A protein surface that mixes charged side chains with exposed hydrocarbon poses a chemical problem: a binder must cover the greasy parts while giving a partner to any polar group it takes away from water. Here the surface is a largely helical site on a VapC family toxin from a type II toxin-antitoxin system of Variovorax, and the binder is a helical miniprotein of 68 residues.

Target sequence: MKPVIVDASAAAAWLIPDERTDAADQLYKQVRVQPGRFHAPSLWHWETGNLLLMSLRRGRLDPEQVEQGMKLLGACQIEFDPPPDARRRSAILRMAGAHQLTFYDAAYLELCVRLNGQIASTDKALLRAAQACGIERIALD

Starting binder: GLTEREQRRARIRKRIKPELAHYNRERREARESGSKARIDKAIANYFGWLLAHTEEDLEVLMEVEAAQ

Co-folded model of the target and the binder:
């Protein structure tokens, strides 16, 4: 079973009611029951935490929904990649430049290439770069 | 007889089928209403239900969904 790199945008489909799809629901259940399959950079914690904070500030979620979101994230069985060393930082930077990505998006792409994995994301720039690298996407729509 | 595991999973399936139908219906009806408040509540109820599940519960849930 190929590893799947989970972008923070995929988690938004679990946390934000108007972004939900049946495919995102299915992914969440897999993330709960398939240990070892799902991966993300440790950056994912910060991005999903910030997503909840911004959703609260913008009135998309109330405090009870934010608390539920934190529990949903905490129940995930995701293996988190350690912080990159200098060599890996250089690889991430090259990918960012080559694919017109932020450094943060490129961290997901680099992990996906290194693990020979698939990618779960709704971020169009990241998905375009992944396709250019021959990486299959997990449907979220 | 069924093994203890098979008996346990049968009990889970019997409980989960009507619960799944309820949450699927609630979300569908909320979307049809066009009410953001109803949609948000229905989705929160569904994910709260998912949170209450053990790993084995979710495995059985996914089997029920695949059979539909």
């Amino acid at each position: 079973m190929k590893p799947v790199i989970v972008d923070a945008s995929a988690a938004a489909a679990w946390l934000i009611p108007d972004e939900r799809t049946d495919a995102a629901d299915q992914l969440y259940k897999q993330v709960r029951v398939q240990p070892g399959r799902f991966h993300a950079p440790s950056l994912w914690h910060w991005e999903t935490g910030n997503l909840l904070l911004m959703s609260l500030r913008r009135g998309r979620l109330d405090p009870e929904q934010v608390e539920q979101g934190m529990k949903l994230l905490g129940a995930c069985q995701i293996e988190f990649d350690p912080p990159p060393d200098a060599r890996r930082r250089s690889a991430i930077l090259r990918m960012a430049g080559a694919h017109q990505l932020t450094f943060y998006d490129a961290a997901y792409l680099e992990l996906c290439v290194r693990l020979n994995g698939q990618i779960a994301s709704t971020d169009k720039a990241l998905l375009r770069a992944a396709q250019a690298c021959g990486i299959e996407r997990i449907a979220l729509d | 007889g069924l093994t203890e595991r098979e008996q346990r999973r049968a009990r889970i399936r019997k409980r989960i089928k009507p619960e799944l139908a309820h949450y699927n219906r609630e979300r569908r009806e909320a979307r049809e209403s066009g009410s953001k408040a109803r949609i948000d509540k229905a989705i929160a109820n569904y994910f709260g239900w998912l949170l209450a599940h053990t790993e084995e519960d979710l495995e059985v849930l996914m089997e029920v969904e695949a059979a539909q």

All the structures and binding outcomes below come from prediction, and none has been measured. Substitutions always refer to the binder, and each design is built on and compared with the best so far, called the incumbent.

The first design is Y46R/E65Y. Tyr46, on the binder's second helix, rests against target Asp25, while Glu65, on the third, forms a salt bridge with target Lys29. Predicted affinity is lower. The model cannot place this binder reliably, so the loss of the ring and of the charge pair are both only suspects.

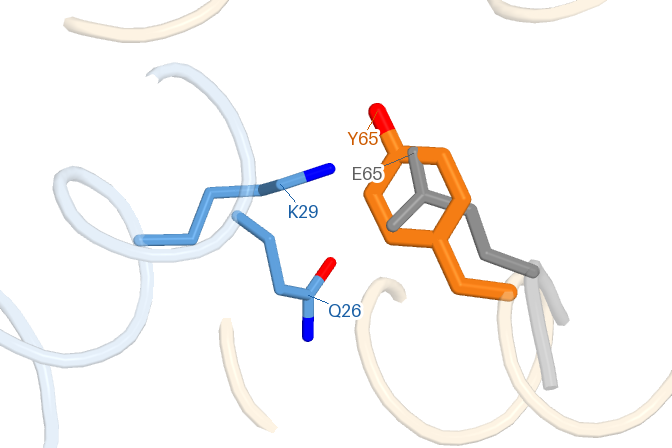
E65Y laid onto the earlier pose near target Gln26 and Lys29, with the old side chain gray, the new one orange and target residues blue. Here and below, any dashes link polar atoms that lie close in one sampled model; the text counts only contacts that most of the models share.

R31W/Y46R pairs the same change at Tyr46 with replacement of Arg31, which sits on the first helix near the like charge of target Arg20. The design ranks worse, and its binding mode is uncertain. Y46R is common to both designs so far, but is not tested alone.

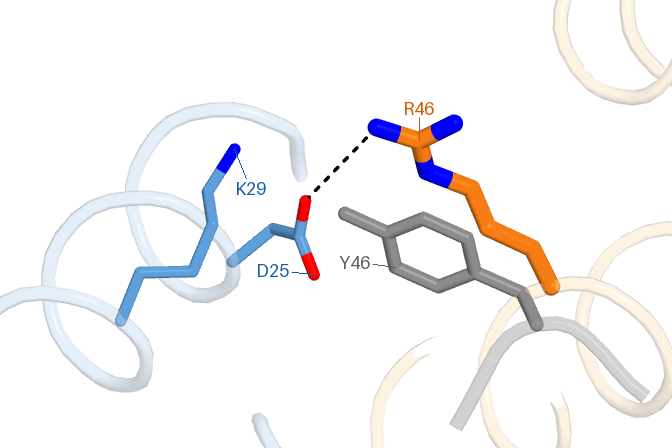
Y46R beside target Asp25 and Lys29.

I43M/L51Q alters the second helix, where Ile43 lies against target Pro17 and Arg20, and Leu51 against target Lys71 and Leu72. The pair is predicted to be harmless, though no improvement. Met43 keeps only Arg20 and Gln51 only Leu72, while binder Arg27 and Arg31 gain salt bridges to target Asp22. Gains and losses may roughly cancel.

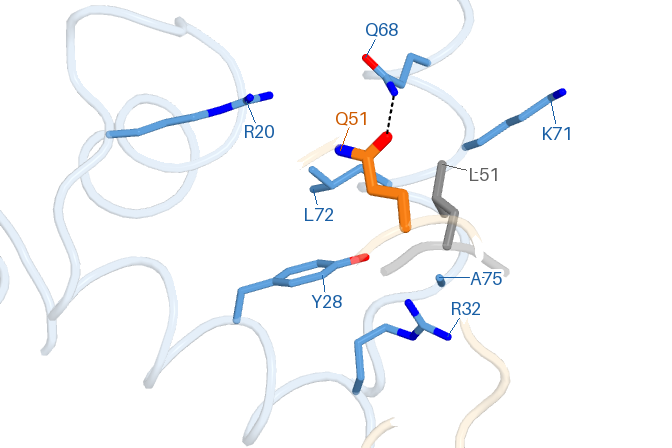
L51Q among target Tyr28, Gln68, Lys71, Leu72 and Ala75.

In R27Q/Y46T, the binder gives up Arg27, which leans on target Arg20 despite their shared charge, and Tyr46, the neighbor of target Asp25. It comes out behind in the prediction. No dependable structure emerges, so any benefit from relieving the repulsion cannot be separated from the cost of losing the ring.

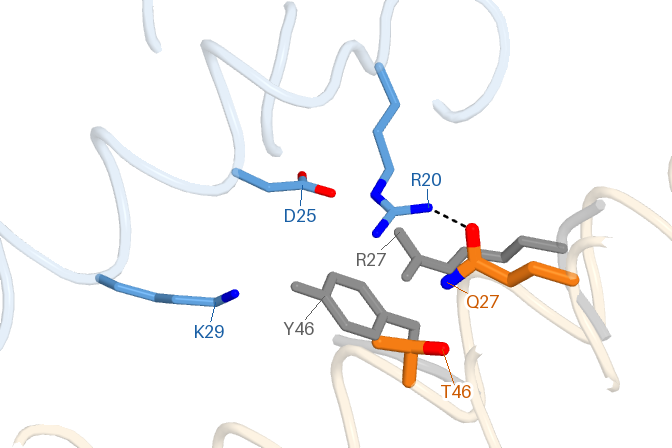
Y46T and R27Q with target Arg20, Asp25 and Lys29.

R31E/L61V reverses the charge of Arg31, near target Arg20, and shortens Leu61, which only grazes target Lys29. The ranking is essentially unchanged. Glu31 hardly reaches Arg20 and Val61 makes no lasting contact, which suggests that both positions are peripheral.

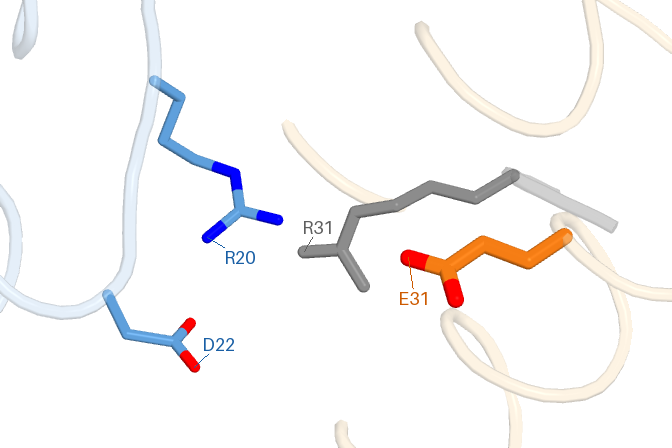
R31E near target Arg20 and Asp22.

L51A/L58R replaces Leu51, against target Lys71 and Leu72, and Leu58, which lies on target Arg32 and Val33 from the third helix. Predicted affinity falls. The complex is too uncertain to read, but alanine would offer less packing surface, and arginine would bring positive charge toward Arg32.

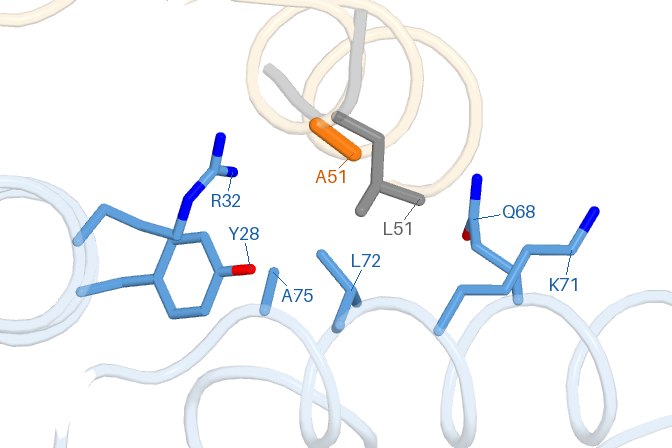
L51A laid onto the earlier pose, with target Lys71, Leu72 and Ala75.

A44H enlarges Ala44 on the second helix, whose contact with the target is a backbone hydrogen bond to Gln68. Predicted affinity is much higher, and this design becomes the incumbent. His44 preserves that bond, adds a side-chain hydrogen bond to Gln68, and packs against both Gln68 and target Glu64. A flat, polar ring probably suits this spot because it covers surface while satisfying polar neighbors.

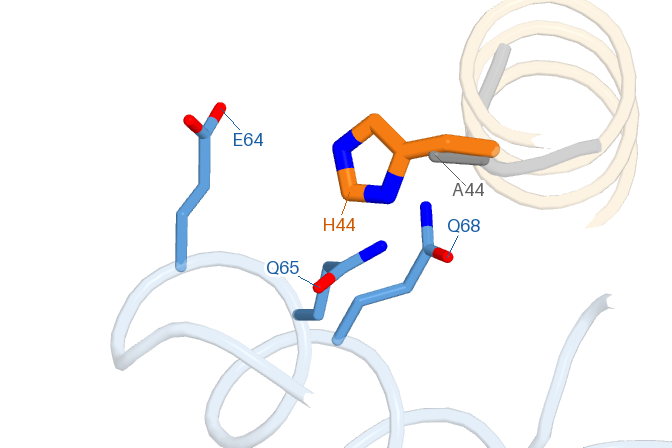
A44H with target Glu64, Gln65 and Gln68.

Y46V changes only Tyr46, which in the new incumbent both hydrogen-bonds to target Asp25 and packs against it. The substitution is predicted to be very harmful. Valine loses touch with the target, and a new salt bridge from binder Arg27 to Asp25 does not compensate. A short, branched side chain apparently cannot span the gap.

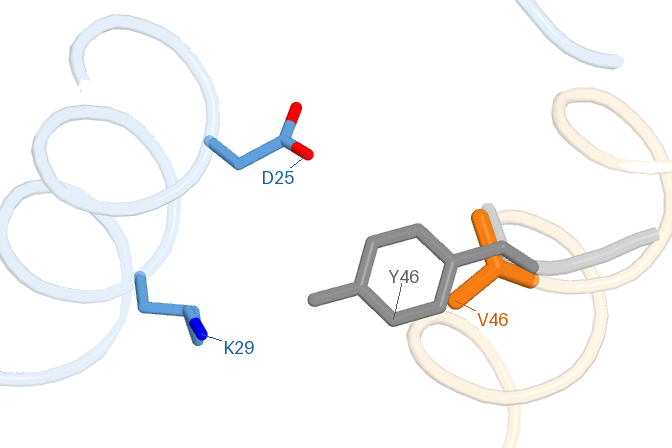
Y46V with target Asp25 and Lys29.

L51V trims Leu51 where it meets target Lys71 and Leu72. This design ranks worse. Valine touches the same residues, and binder Leu50 even gains packing on target Tyr28, so the contacts do not explain the decline.

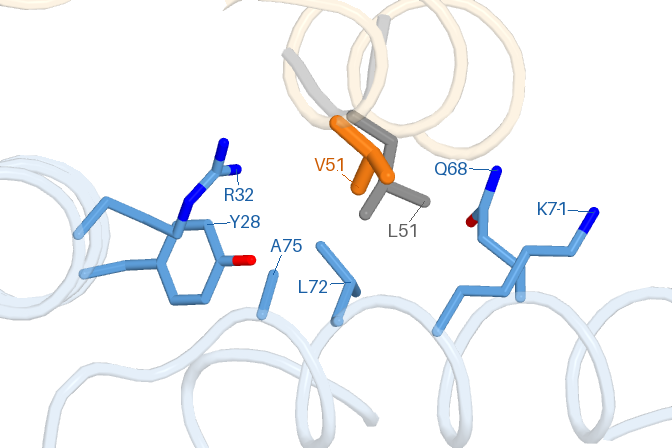
L51V among target Tyr28, Lys71, Leu72 and Ala75.

Y46H puts a smaller ring in place of Tyr46, the hydrogen-bonding and packing partner of target Asp25. Predicted affinity is lower. Histidine retains the hydrogen bond but loses the packing. Together with the larger drop for valine, this suggests that both tyrosine's bulk and its polar tip contribute in this incumbent.

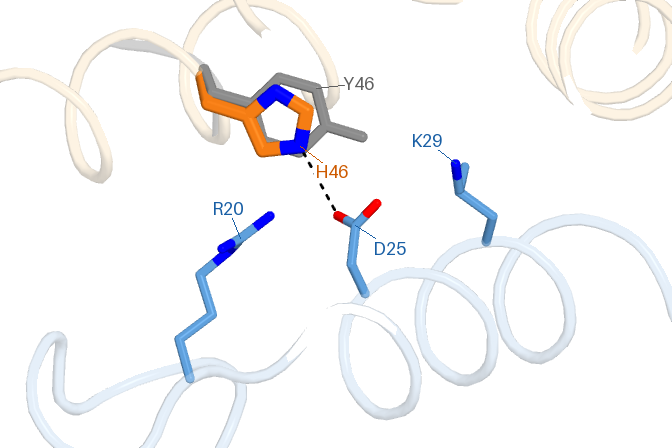
Y46H with target Arg20, Asp25 and Lys29.

I43M/L50S replaces Ile43, on target Pro17 and Arg20, and Leu50, which in this incumbent lightly brushes target Asp25, Tyr28, Lys29 and Arg32. It comes out far behind in the prediction, with no trustworthy placement. Since Met43 appeared earlier without net harm, suspicion falls on serine, although the surrounding sequence differs.

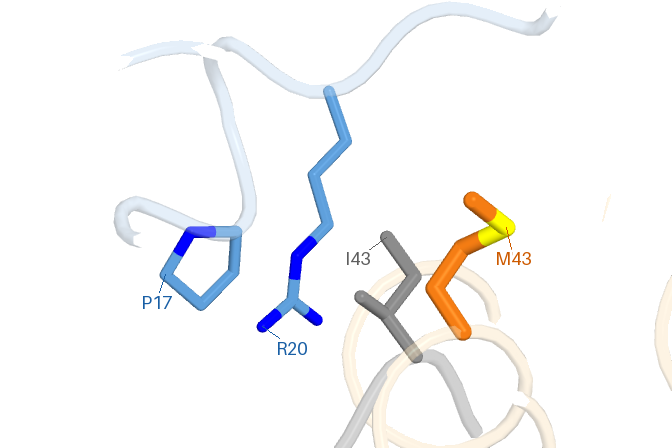
I43M beside target Pro17 and Arg20.

H44Q/M62L exchanges His44, which sits on target Glu64 and Gln68, and Met62, which lies along target Lys29. The combination is predicted to be harmful. Leu62 still meets Lys29. Gln44 hydrogen-bonds to Glu64 and keeps the backbone bond to Gln68, but loses the ring's packing and its side-chain bond to Gln68. That is a plausible cause, though M62L may contribute.

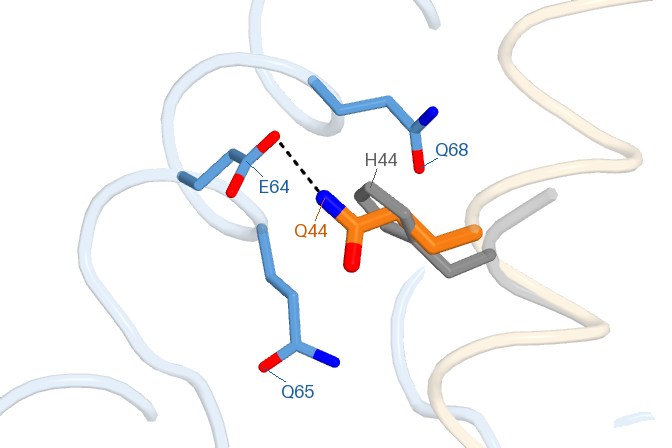
H44Q with target Glu64, Gln65 and Gln68.

D40F/L50Y introduces aromatic rings at Asp40, which touches target Pro17, and at Leu50, at the edge of target Asp25, Tyr28, Lys29 and Arg32. The design ranks far worse and has no well-defined docking. Crowding is possible. Both designs that replace Leu50 fare badly, hinting that it matters more than its light contacts imply, but each carries another substitution.

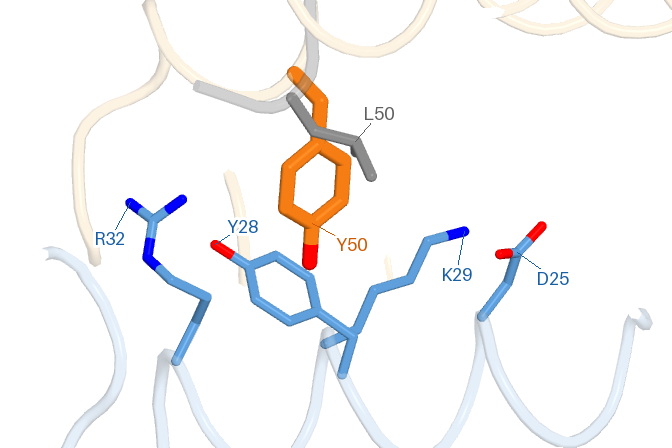
L50Y with target Asp25, Tyr28, Lys29 and Arg32.

F47K/L58I changes Phe47, which packs against target Arg20 and Leu72 from the second helix, and Leu58, on target Arg32 and Val33. Predicted affinity rises sharply, and both substitutions enter the incumbent. Lys47 still touches Leu72 and now hydrogen-bonds to the backbone of target Trp14. Lysine can pack with its hydrocarbon stem and donate hydrogen bonds with its tip, which may suit this mixed surface better than phenylalanine does. Ile58 keeps its predecessor's contacts and adds target Lys29, so the credit cannot be divided.

The surroundings shift too. Binder Leu50 settles on target Tyr28 and Lys29, and binder Arg27 pairs with target Asp25 as Tyr46 lets go of it. A contact that matters in one design can apparently be dispensable in another.

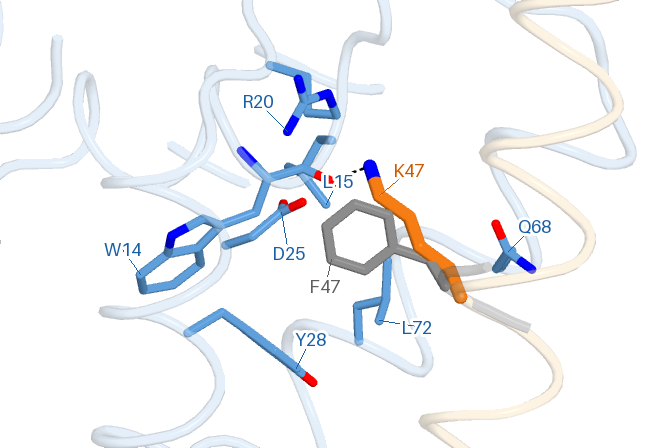
F47K among target Trp14, Arg20, Asp25, Tyr28, Gln68 and Leu72.

L51V/H53Q revisits Leu51, against target Lys71 and Leu72, and replaces His53, a loop residue with a backbone hydrogen bond to target Arg32. The pair is predicted to be helpful and is carried forward. Both new residues keep the old contacts, and the gains appear elsewhere: binder His44 packs on target Gln65, Leu50 makes a backbone hydrogen bond to target Arg32, and Glu55 hydrogen-bonds to target Gln77. The binder may seat itself a little differently. Because L51V alone ranked worse earlier, the benefit could come from Gln53 or depend on the changed surroundings.

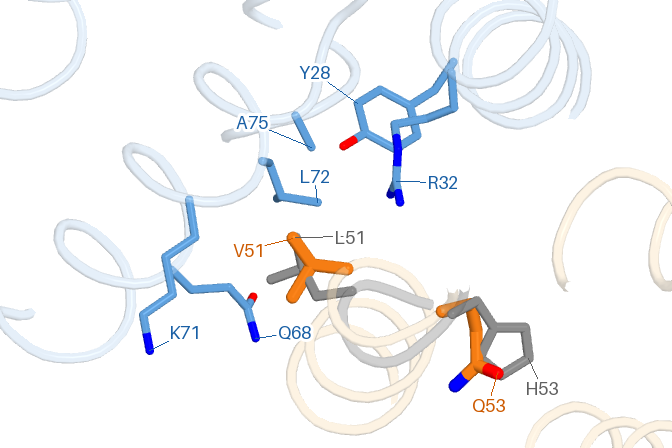
L51V and H53Q with target Tyr28, Arg32, Lys71 and Leu72.

K47E/E65S alters charged positions on separate helices. By now binder Lys47 bonds to the target's Trp14 backbone, forms a salt bridge with its Asp25 and packs on its Gln68 and Leu72, while binder Glu65 pairs with target Lys29. Predicted affinity is much lower. Without a reliable structure the reasoning is chemical: glutamate cannot donate the hydrogen bond and would repel Asp25, and serine cannot form a salt bridge.

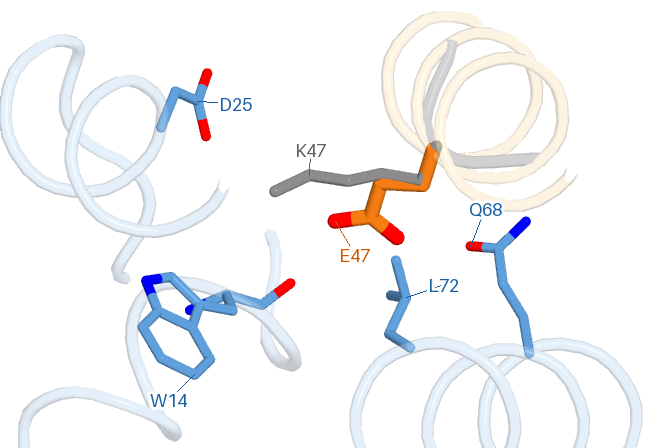
K47E laid onto the earlier pose, with target Trp14, Asp25, Gln68 and Leu72.

E55R reverses the charge of Glu55, which rests on target Val33 from the third helix and hydrogen-bonds to target Gln77. It comes out level in the prediction, and the incumbent stays. Arginine keeps Val33 and trades the hydrogen bond for packing on target Pro35, suggesting that charge matters little here.

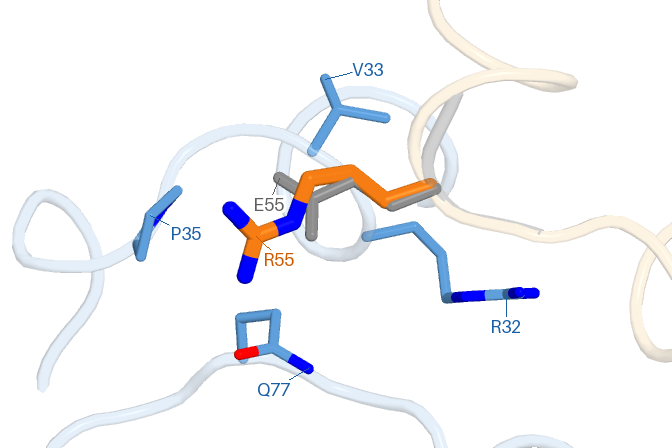
E55R with target Arg32, Val33, Pro35 and Gln77.

The best design overall carries A44H/F47K/L51V/H53Q/L58I. It ranks far better than the start, and its interface is predicted with confidence.

Final binder: GLTEREQRRARIRKRIKPELAHYNRERREARESGSKARIDKAIHNYKGWLVAQTEEDIEVLMEVEAAQ

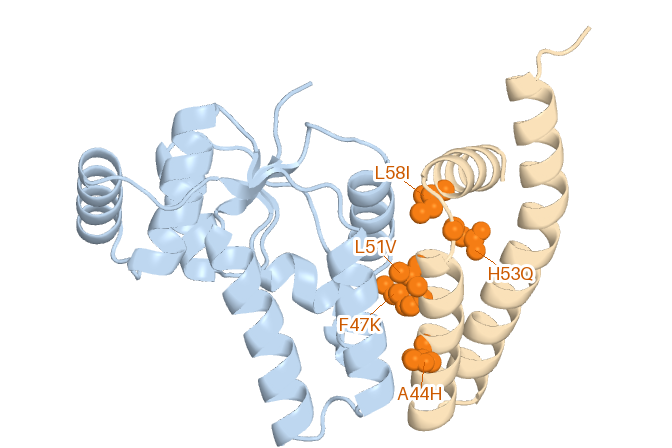
The final complex, with the target pale blue, the binder pale orange and side chains that differ from the start as orange spheres.

For this target, the predictions favor side chains that combine packing with polar bonding along the binder's second helix. The clearest case is histidine at 44, against target Glu64, Gln65 and Gln68. Lysine at 47, gained together with isoleucine at 58, reaches the target's Trp14 backbone and Asp25 while lying against its Leu72. Around these, the favored design keeps aliphatic residues: Ile43 on target Pro17 and Arg20, Leu50 on target Tyr28 and Lys29, Val51 on target Lys71 and Leu72, and Ile58 on target Lys29, Arg32 and Val33. Charges are complementary, with binder Arg27 facing target Asp25 and binder Glu65 facing target Lys29. Binder positions 31, 55 and 61 appear tolerant.

The predictions disfavor shrinking Tyr46, at least while it engages target Asp25. With less certainty, since these substitutions come only in pairs, they also argue against an acid at 47, serine or tyrosine at 50, arginine at 58 and removal of the acid at 65.